# A nanobody against a nuclear transport factor 2 family protein

The surface this nanobody covers is built around a helix near the start of its target, a nuclear transport factor 2 family protein from Alphaproteobacteria. The helix exposes small nonpolar side chains and a glutamine, with a strand on one side and a short helix and loops nearby. Everything said here about structure and binding comes from computation rather than measurement.

Target sequence: MVDRITEAVAVAQVATAYTVATRNRDVAGLKQLFHENAVMSGYLGPDLMVGGPEPFYDHLSANEVSPDYQSALLSVEVTGMTACARVAESNLFGMSFVNDFHFVKTKDGWLITSKLFHADPPEGQS

Starting nanobody: QVQLVESGGGSVQAGGSLRLSCAASGSTLSDYFVGWFRQAPGKEREGVAALFSEFGFTYYADSVKGRFTVSLDNAKNTVYLQMNSLKPEDTALYYCAAIKPLKKNRRKGGQITYWGQGTQVTVSA

In silico complex, binder last:
């Protein structure tokens, strides 16, 4: 029986692999972390985004990621064959994000099934 | 090649405290998930706590949450497990482990784990 710490580390490995792939604009790597039917939801400014991850992949392929990009893995919770993680990102496309991920454990490992994100513009003069 | 050496084990009465150390050579621990595991006689090894300092990650087993704290001293390349309010059920051989981060290719799956030889913790009633 695999213990909860081992599963939490496995989930954290996927969540941090997501941030490494994002930093490096590695769309192929990102696709391996997401379930084929995964969804992403959130607002970019006034625009509600709900659907698959392709718009994110396209944007990442078309835009550079700042060398100041940083991320933090704020939390991981594992419940049986499911998990969630919260990831903060800064200096991504001029914005900061808080992402809530859901995962399912499959025979091929933990896969991301959804990302719910909140985007803030950089703090400064407005 | 990562080599891990645990120390700080010993005997203590229930309610006491111990601090375990895991010193590493051959690699920088801040680049790894670092975990503490324990094994009591006749039981399976179980995870106690984990840390990945670069990403601010810590995680604790429910049985130790609030009593144990994991931390990393980068300058000494040493991870610690501070154990407070110890109970007899905490008696076990405690191991440190370094677990490689998953690169961009998750299909290579299995994490390379480096283990120390363990340090004994005995908590008497």
């Amino acid at each position: 029986m695999v213990d909860r710490i081992t599963e939490a580390v496995a989930v954290a490995q996927v969540a941090t692999a997501y941030t490494v792939a994002t930093r490096n604009r590695d769309v192929a790597g990102l696709k391996q972390l997401f379930h084929e039917n995964a969804v992403m939801s959130g607002y970019l400014g006034p625009d509600l985004m709900v659907g698959g991850p392709e718009p994110f992949y396209d944007h990442l392929s078309a835009n550079e990621v700042s060398p100041d990009y940083q991320s933090a893995l704020l939390s991981v919770e594992v419940t049986g064959m499911t998990a969630c993680a919260r990831v903060a990102e800064s200096n991504l496309f001029g914005m900061s994000f808080v992402n809530d991920f859901h995962f399912v454990k499959t025979k091929d490992g933990w896969l991301i099934t959804s990302k719910l994100f909140h985007a803030d513009p950089p703090e400064g003069q407005s | 090649q990562v080599q891990l050496v645990e120390s700080g084990g010993g005997s203590v009465q229930a309610g006491g405290s111990l601090r375990l150390s895991c010193a590493a050579s051959g690699s920088t621990l801040s680049d790894y998930f670092v975990g503490w595991f324990r094994q009591a006689p006749g039981k399976e090894r179980e995870g106690v706590a984990a840390l990945f300092s670069e990403f601010g990650f810590t995680y604790y087993a429910d049985s130790v949450k609030g009593r144990f704290t994991v931390s990393l001293d980068n300058a000494k390349n040493t991870v610690y497990l501070q154990m407070n309010s110890l109970k007899p059920e905490d008696t076990a051989l405690y191991y440190c482990a370094a677990i490689k981060p998953l690169k961009k290719n998750r299909r290579k799956g299995g994490q390379i784990t480096y283990w120390g030889q363990g340090t004994q913790v005995t908590v008497s009633a």

Residues are numbered sequentially along each chain, not by an antibody scheme. Each round makes one mutation in the running best, which is initially the starting nanobody.

## CDR2 and CDR3 around the first helix

Leu102Val, in CDR3, yields a binder predicted to grip the target far less firmly than the running best. Leucine rests against target Gln13 and Val14, whereas the shorter valine finds no lasting partner. The salt bridge from binder Asp62 to target Arg4 also disappears, so the effect probably extends beyond one side chain.

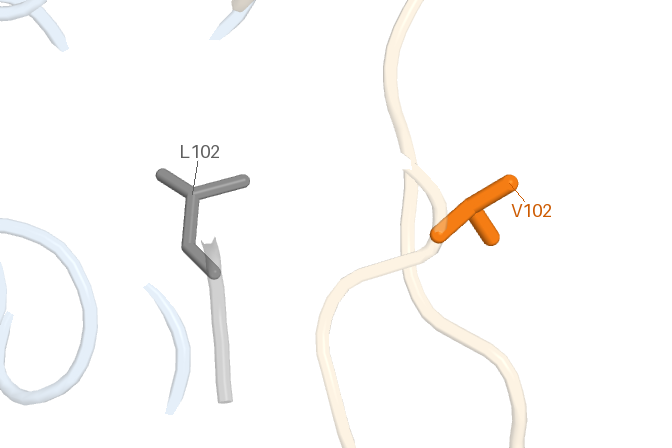
Leu102Val, with the old binder laid onto the new pose and no target residue near enough to draw; close-ups show old side chains in gray, new ones in orange and target residues in blue. These views use one predicted model apiece and draw its polar contacts as dashes; the text goes by what most predictions agree on, which may be fewer bonds.

With Phe57Tyr in place in CDR2, predicted binding falls steeply. Phenylalanine lies against target Ala12, Leu73 and Val76, bridging helix and strand. The tyrosine variant cannot be placed reliably on the target, so there are no new contacts to explain the drop.

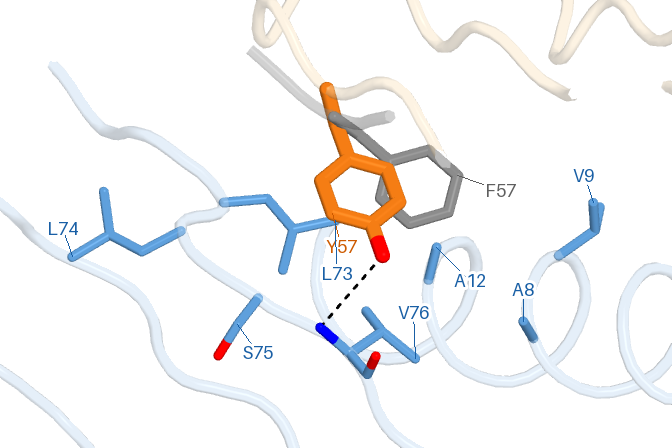
Phe57Tyr beside target Ala8, Val9, Ala12 and Leu73 to Val76.

Ile112Phe, in CDR3, probably makes a better binder, by the prediction. Isoleucine has no consistent contact, while phenylalanine reaches target Val9, which binder Ile99 now leaves. The broad ring may cover this exposed nonpolar spot more effectively. The mutation is carried forward into a new running best.

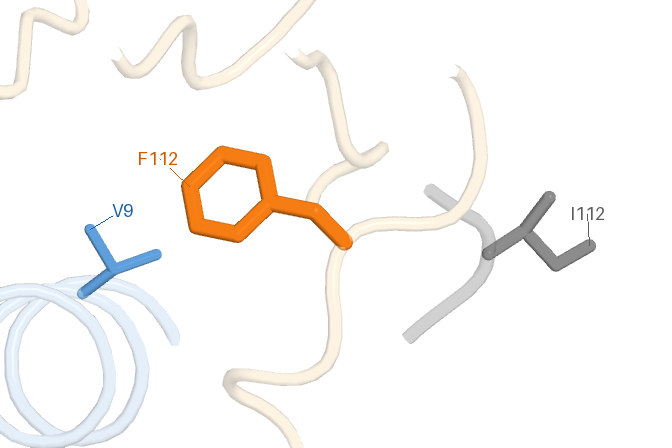
Ile112Phe and target Val9, with the old binder laid onto the new pose.

## The polar edge under CDR3

Arg107Leu yields a binder expected to hold the target about as firmly as the running best. Arginine hydrogen-bonds to the backbone of target Gln32 and leans on Asp108 and Leu111. Leucine touches all three without the hydrogen bond, suggesting that this bond is dispensable. Like the other level results, it is not carried forward.

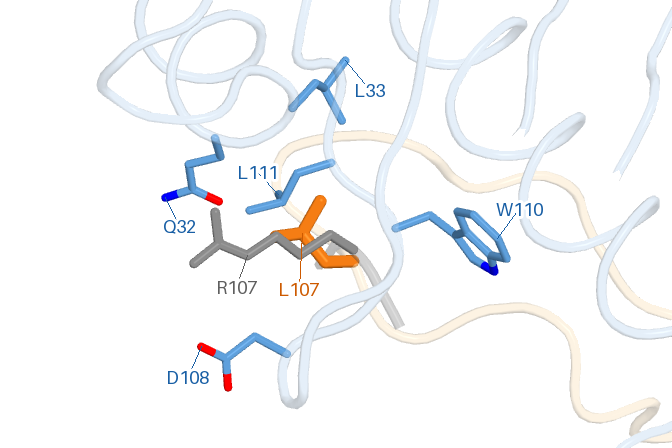
Arg107Leu among target Gln32, Leu33, Asp108, Trp110 and Leu111.

With Lys104His in place, predicted binding stays level. Lysine only grazes target Gln32, while histidine sits against target Asp26 and hydrogen-bonds to it. An exposed hydrogen bond often gains little, because it replaces bonds to water, and that may apply here.

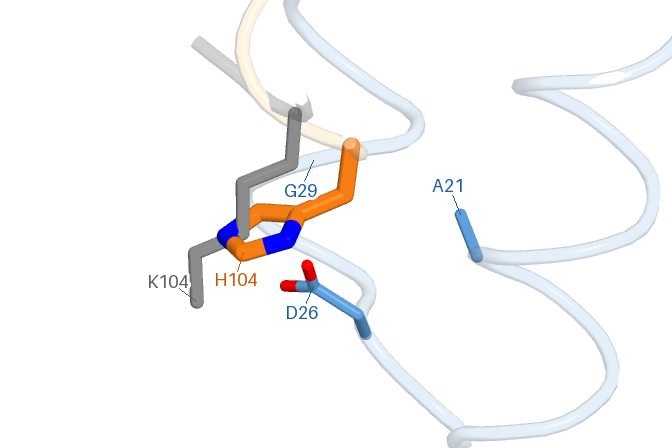
Lys104His near target Ala21, Asp26 and Gly29.

Gly110Arg is probably a neutral change for modelled binding. Glycine's backbone hydrogen bond to target Gln13 gives way to a salt bridge with target Glu7, but the arginine also approaches the positive charge of target Lys105. Attraction and repulsion may cancel. Elsewhere, the backbone of binder Leu102 picks up a bond to Gln13, and binder Phe55 meets target Thr19.

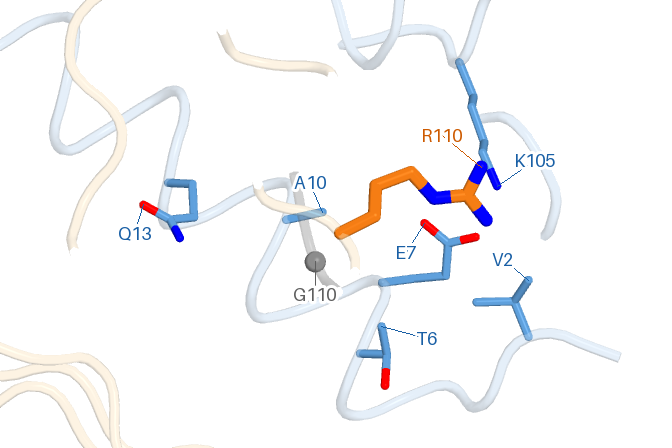
Gly110Arg with target Thr6, Glu7, Ala10, Gln13 and Lys105.

Arg107Glu gives a binder whose predicted grip matches that of the running best. Glutamate keeps none of arginine's contacts with target Gln32, Asp108 and Leu111, while binder Phe55 and Phe57 add contacts on the strand and helix, respectively. Since even a charge reversal is tolerated, position 107 seems to contribute little.

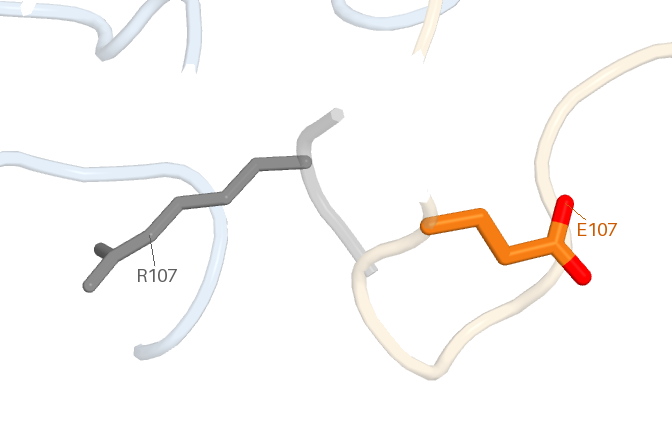
Arg107Glu, with the old binder laid onto the new pose and no target residue within drawing range.

## The helix face around target Val9

With Phe33Leu in place in CDR1, computed binding holds steady. Phenylalanine covers target Val9, Ala12 and Gln13, and leucine keeps Val9 and Gln13. A smaller nonpolar side chain apparently serves as well as the ring.

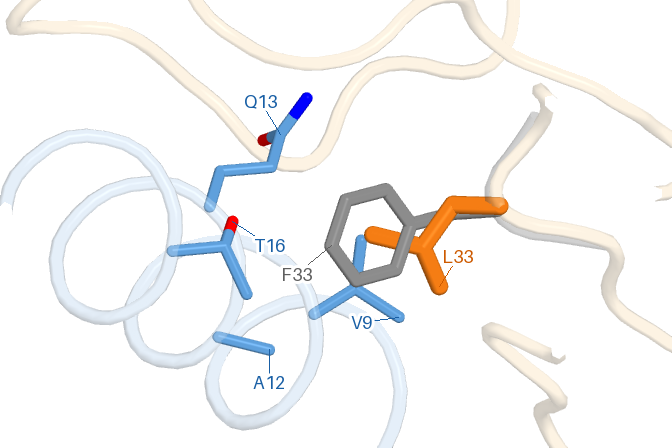
Phe33Leu facing target Val9, Ala12, Gln13 and Thr16.

Phe112Leu probably makes a worse binder, according to the model. Leucine loses the ring's contact with target Val9, and binder Ile99 returns there. This resembles the starting arrangement with isoleucine, suggesting that these aliphatic side chains lack the reach needed from position 112.

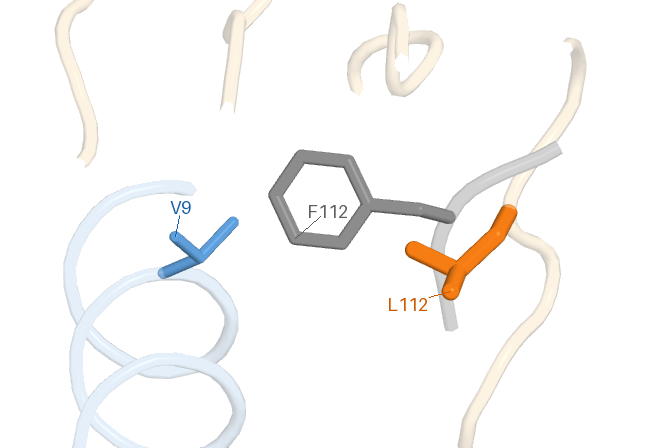
Phe112Leu next to target Val9.

Phe112Trp yields a binder predicted to grip just about as firmly as the running best. Tryptophan preserves the contact with target Val9 and adds a hydrogen bond to target Thr6, while binder Phe55 and Phe57 gain contacts with target Ala72 and Val9. There seems to be room for a larger ring, but no clear reward.

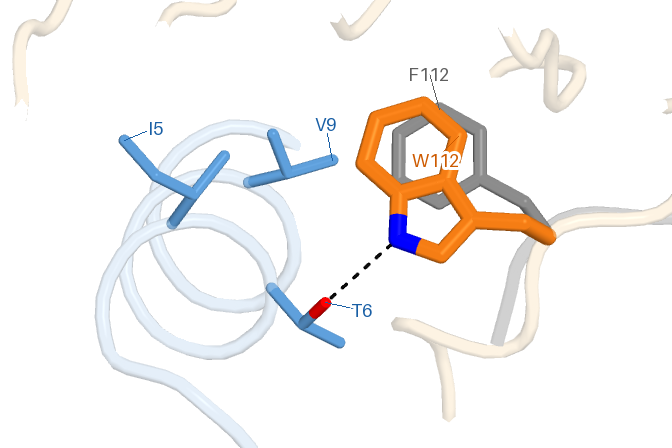
Phe112Trp with target Ile5, Thr6 and Val9.

With Phe33Gln in place, predicted binding drops sharply. Glutamine hydrogen-bonds to target Gln13 but gives up Val9 and Ala12, which binder Phe52 now touches. Binder Phe55 loses its backbone bond to target Leu73, and binder Phe57 leaves Ala12. A polar amide likely suits this nonpolar patch poorly, unsettling CDR2 as well.

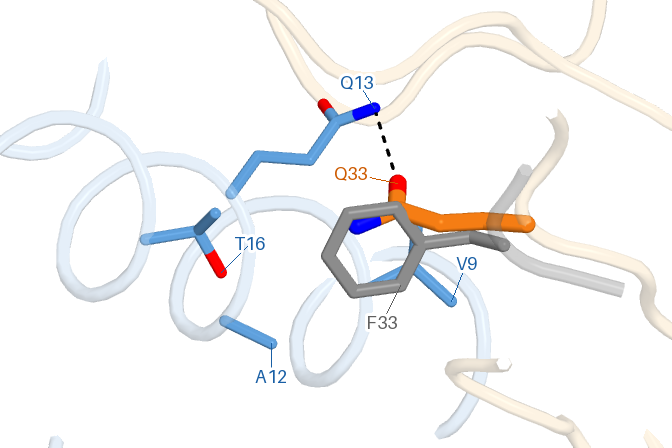
Phe33Gln opposite target Val9, Ala12, Gln13 and Thr16.

## The rim and the helix face

Arg107Val is probably neutral for predicted binding. Arginine's hydrogen bond to target Gln32 goes, and valine merely brushes target Asp108, Gly109 and Trp110. This fits the leucine and glutamate results, in which the position also appears to bear little load.

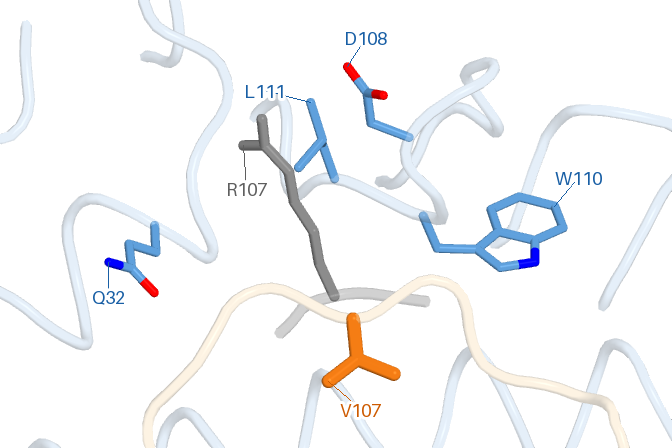
Arg107Val near target Gln32, Asp108, Trp110 and Leu111.

Ala50Gly, in CDR2, yields a binder expected to grip far less firmly than the running best. Alanine makes only glancing contact with target Ile5 and Val9, and the glycine variant has no dependable binding pose. Such light contacts hardly explain the loss. Glycine may instead loosen the strand supporting the CDR2 aromatics.

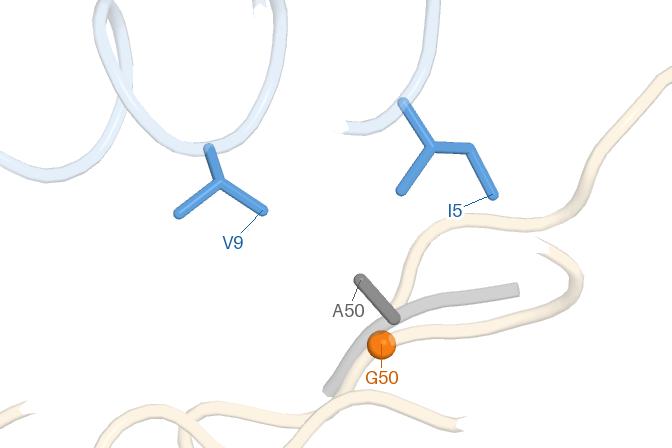
Ala50Gly beside target Ile5 and Val9.

With Phe33Met in place, modelled binding is essentially unchanged. Like leucine, methionine lets go of target Ala12 but still lies against Val9 and Gln13. Taken with glutamine, these variants suggest that position 33 needs nonpolar character more than a particular shape.

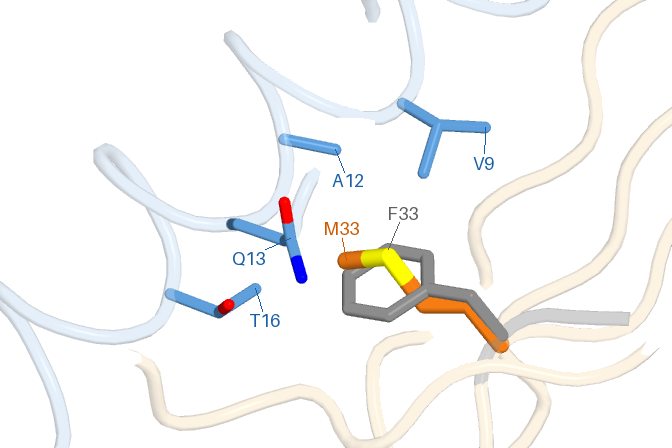
Phe33Met against target Val9, Ala12, Gln13 and Thr16.

Phe112Tyr probably makes a much worse binder, as modelled. Both rings touch target Val9, and binder Arg107 even gains packing against target Gln32, so the contacts do not account for the result. Size alone is an unlikely cause, since tryptophan is tolerated. One possibility is that the hydroxyl is buried without a partner, whereas tryptophan's polar group finds Thr6.

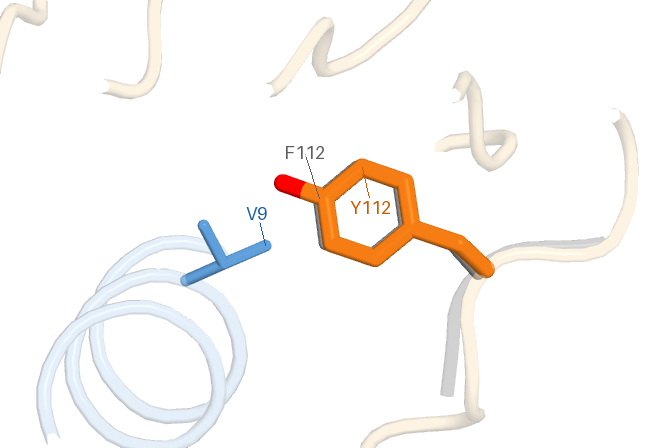
Phe112Tyr alongside target Val9.

## The strand and the middle of the helix

Phe57Tyr, now made alongside Phe112, yields a binder predicted to grip more firmly than the running best. The ring moves from target Ala12, Leu73 and Val76 to lie along Leu74, Ser75 and Val76, and tyrosine hydrogen-bonds to the Val76 backbone. Binder Phe37 gains target Thr6, and binder Phe52 gains Ala8 and Val9. In exchange, binder Phe33 leaves Val9 and binder Phe55 loses its backbone bond to Leu73.

The same mutation fared far worse in round 2, and the two backgrounds differ only at position 112. Phe112 may steady a pose in which tyrosine can use the strand's backbone. Tyr57 joins the running best.

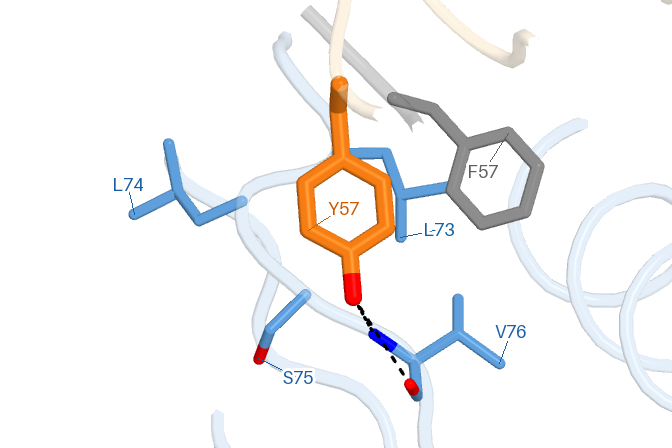
Phe57Tyr along target Leu73 to Val76, with the old binder laid onto the new pose.

With Gly109Phe in place in CDR3, predicted binding rises. Glycine just skims target Thr6, Ala10 and Gln13, whereas phenylalanine settles onto Ala10, Gln13 and Val14. Binder Ile99 also gains Gln13, while binder Arg107 loses its packing against target Asp108. The ring probably fills space above the small alanine and buries more of the helix. It is carried forward.

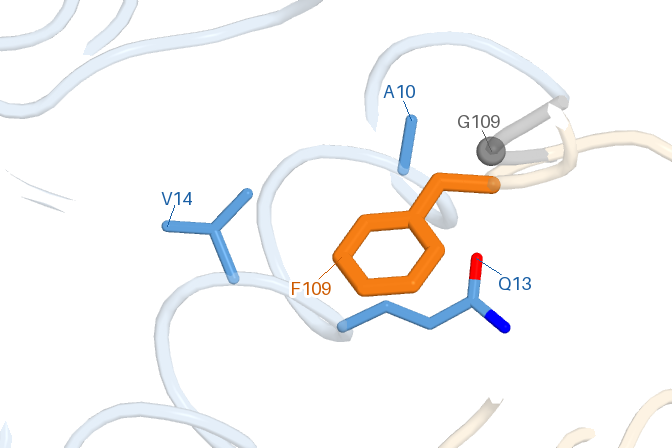
Gly109Phe over target Ala10, Gln13 and Val14.

Leu102Thr is probably a neutral change for computed binding. In this running best, leucine lies farther along the helix, on target Ala17 and Val20. Threonine touches Thr16 instead, and binder Tyr59 gains a hydrogen bond to the backbone of target Val78. Threonine is about the size of valine, so the loss in round 1 cannot simply mean that this position always needs length. Phe109 now covers Gln13 and Val14, which may make leucine less important. Leu102 stays.

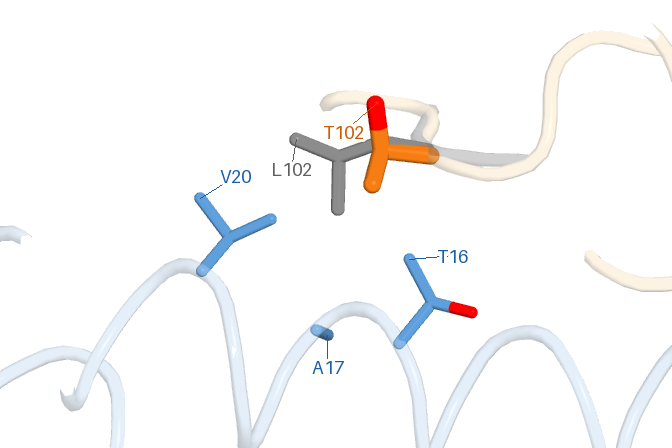
Leu102Thr near target Thr16, Ala17 and Val20.

## The whole interface

The overall best design carries Ile112Phe, Phe57Tyr and Gly109Phe. It is predicted to bind far better than the start, and its interface is modelled with confidence.

Final nanobody: QVQLVESGGGSVQAGGSLRLSCAASGSTLSDYFVGWFRQAPGKEREGVAALFSEFGYTYYADSVKGRFTVSLDNAKNTVYLQMNSLKPEDTALYYCAAIKPLKKNRRKFGQFTYWGQGTQVTVSA

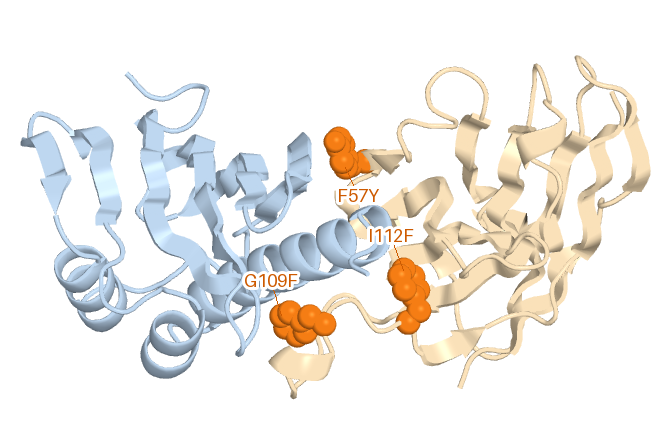
The final complex, with the target in pale blue, the binder in pale orange and side chains that differ from the start as orange spheres.

The predictions favor broad nonpolar cover of the target's first helix. Binder Phe112 lies on target Thr6 and Val9, Phe109 on Ala10, Gln13 and Val14, and Phe33 on Ala12 and Gln13. Position 112 does best with phenylalanine or tryptophan, and 109 prefers phenylalanine to glycine. Position 33 accepts phenylalanine, leucine or methionine in the background tested.

On the target's strand, the predictions favor tyrosine at binder position 57, bonded to the Val76 backbone, but only with Phe112 present. Binder Phe52, Phe55 and Tyr59 add aromatic cover, the backbones of binder Lys100 and Gly110 bond to target Gln13, and binder Asp62 pairs with target Arg4. None of these contacts was isolated in the final design.

The substitutions to avoid, on these predictions, are glutamine at 33, glycine at 50, and tyrosine, leucine or isoleucine at 112, along with valine at 102, at least in the starting design. Changes of charge or hydrogen bonding at binder positions 104, 107 and 110 bring no clear gain. The modelled gains come from aromatic rings fitted to the helix and its neighboring strand.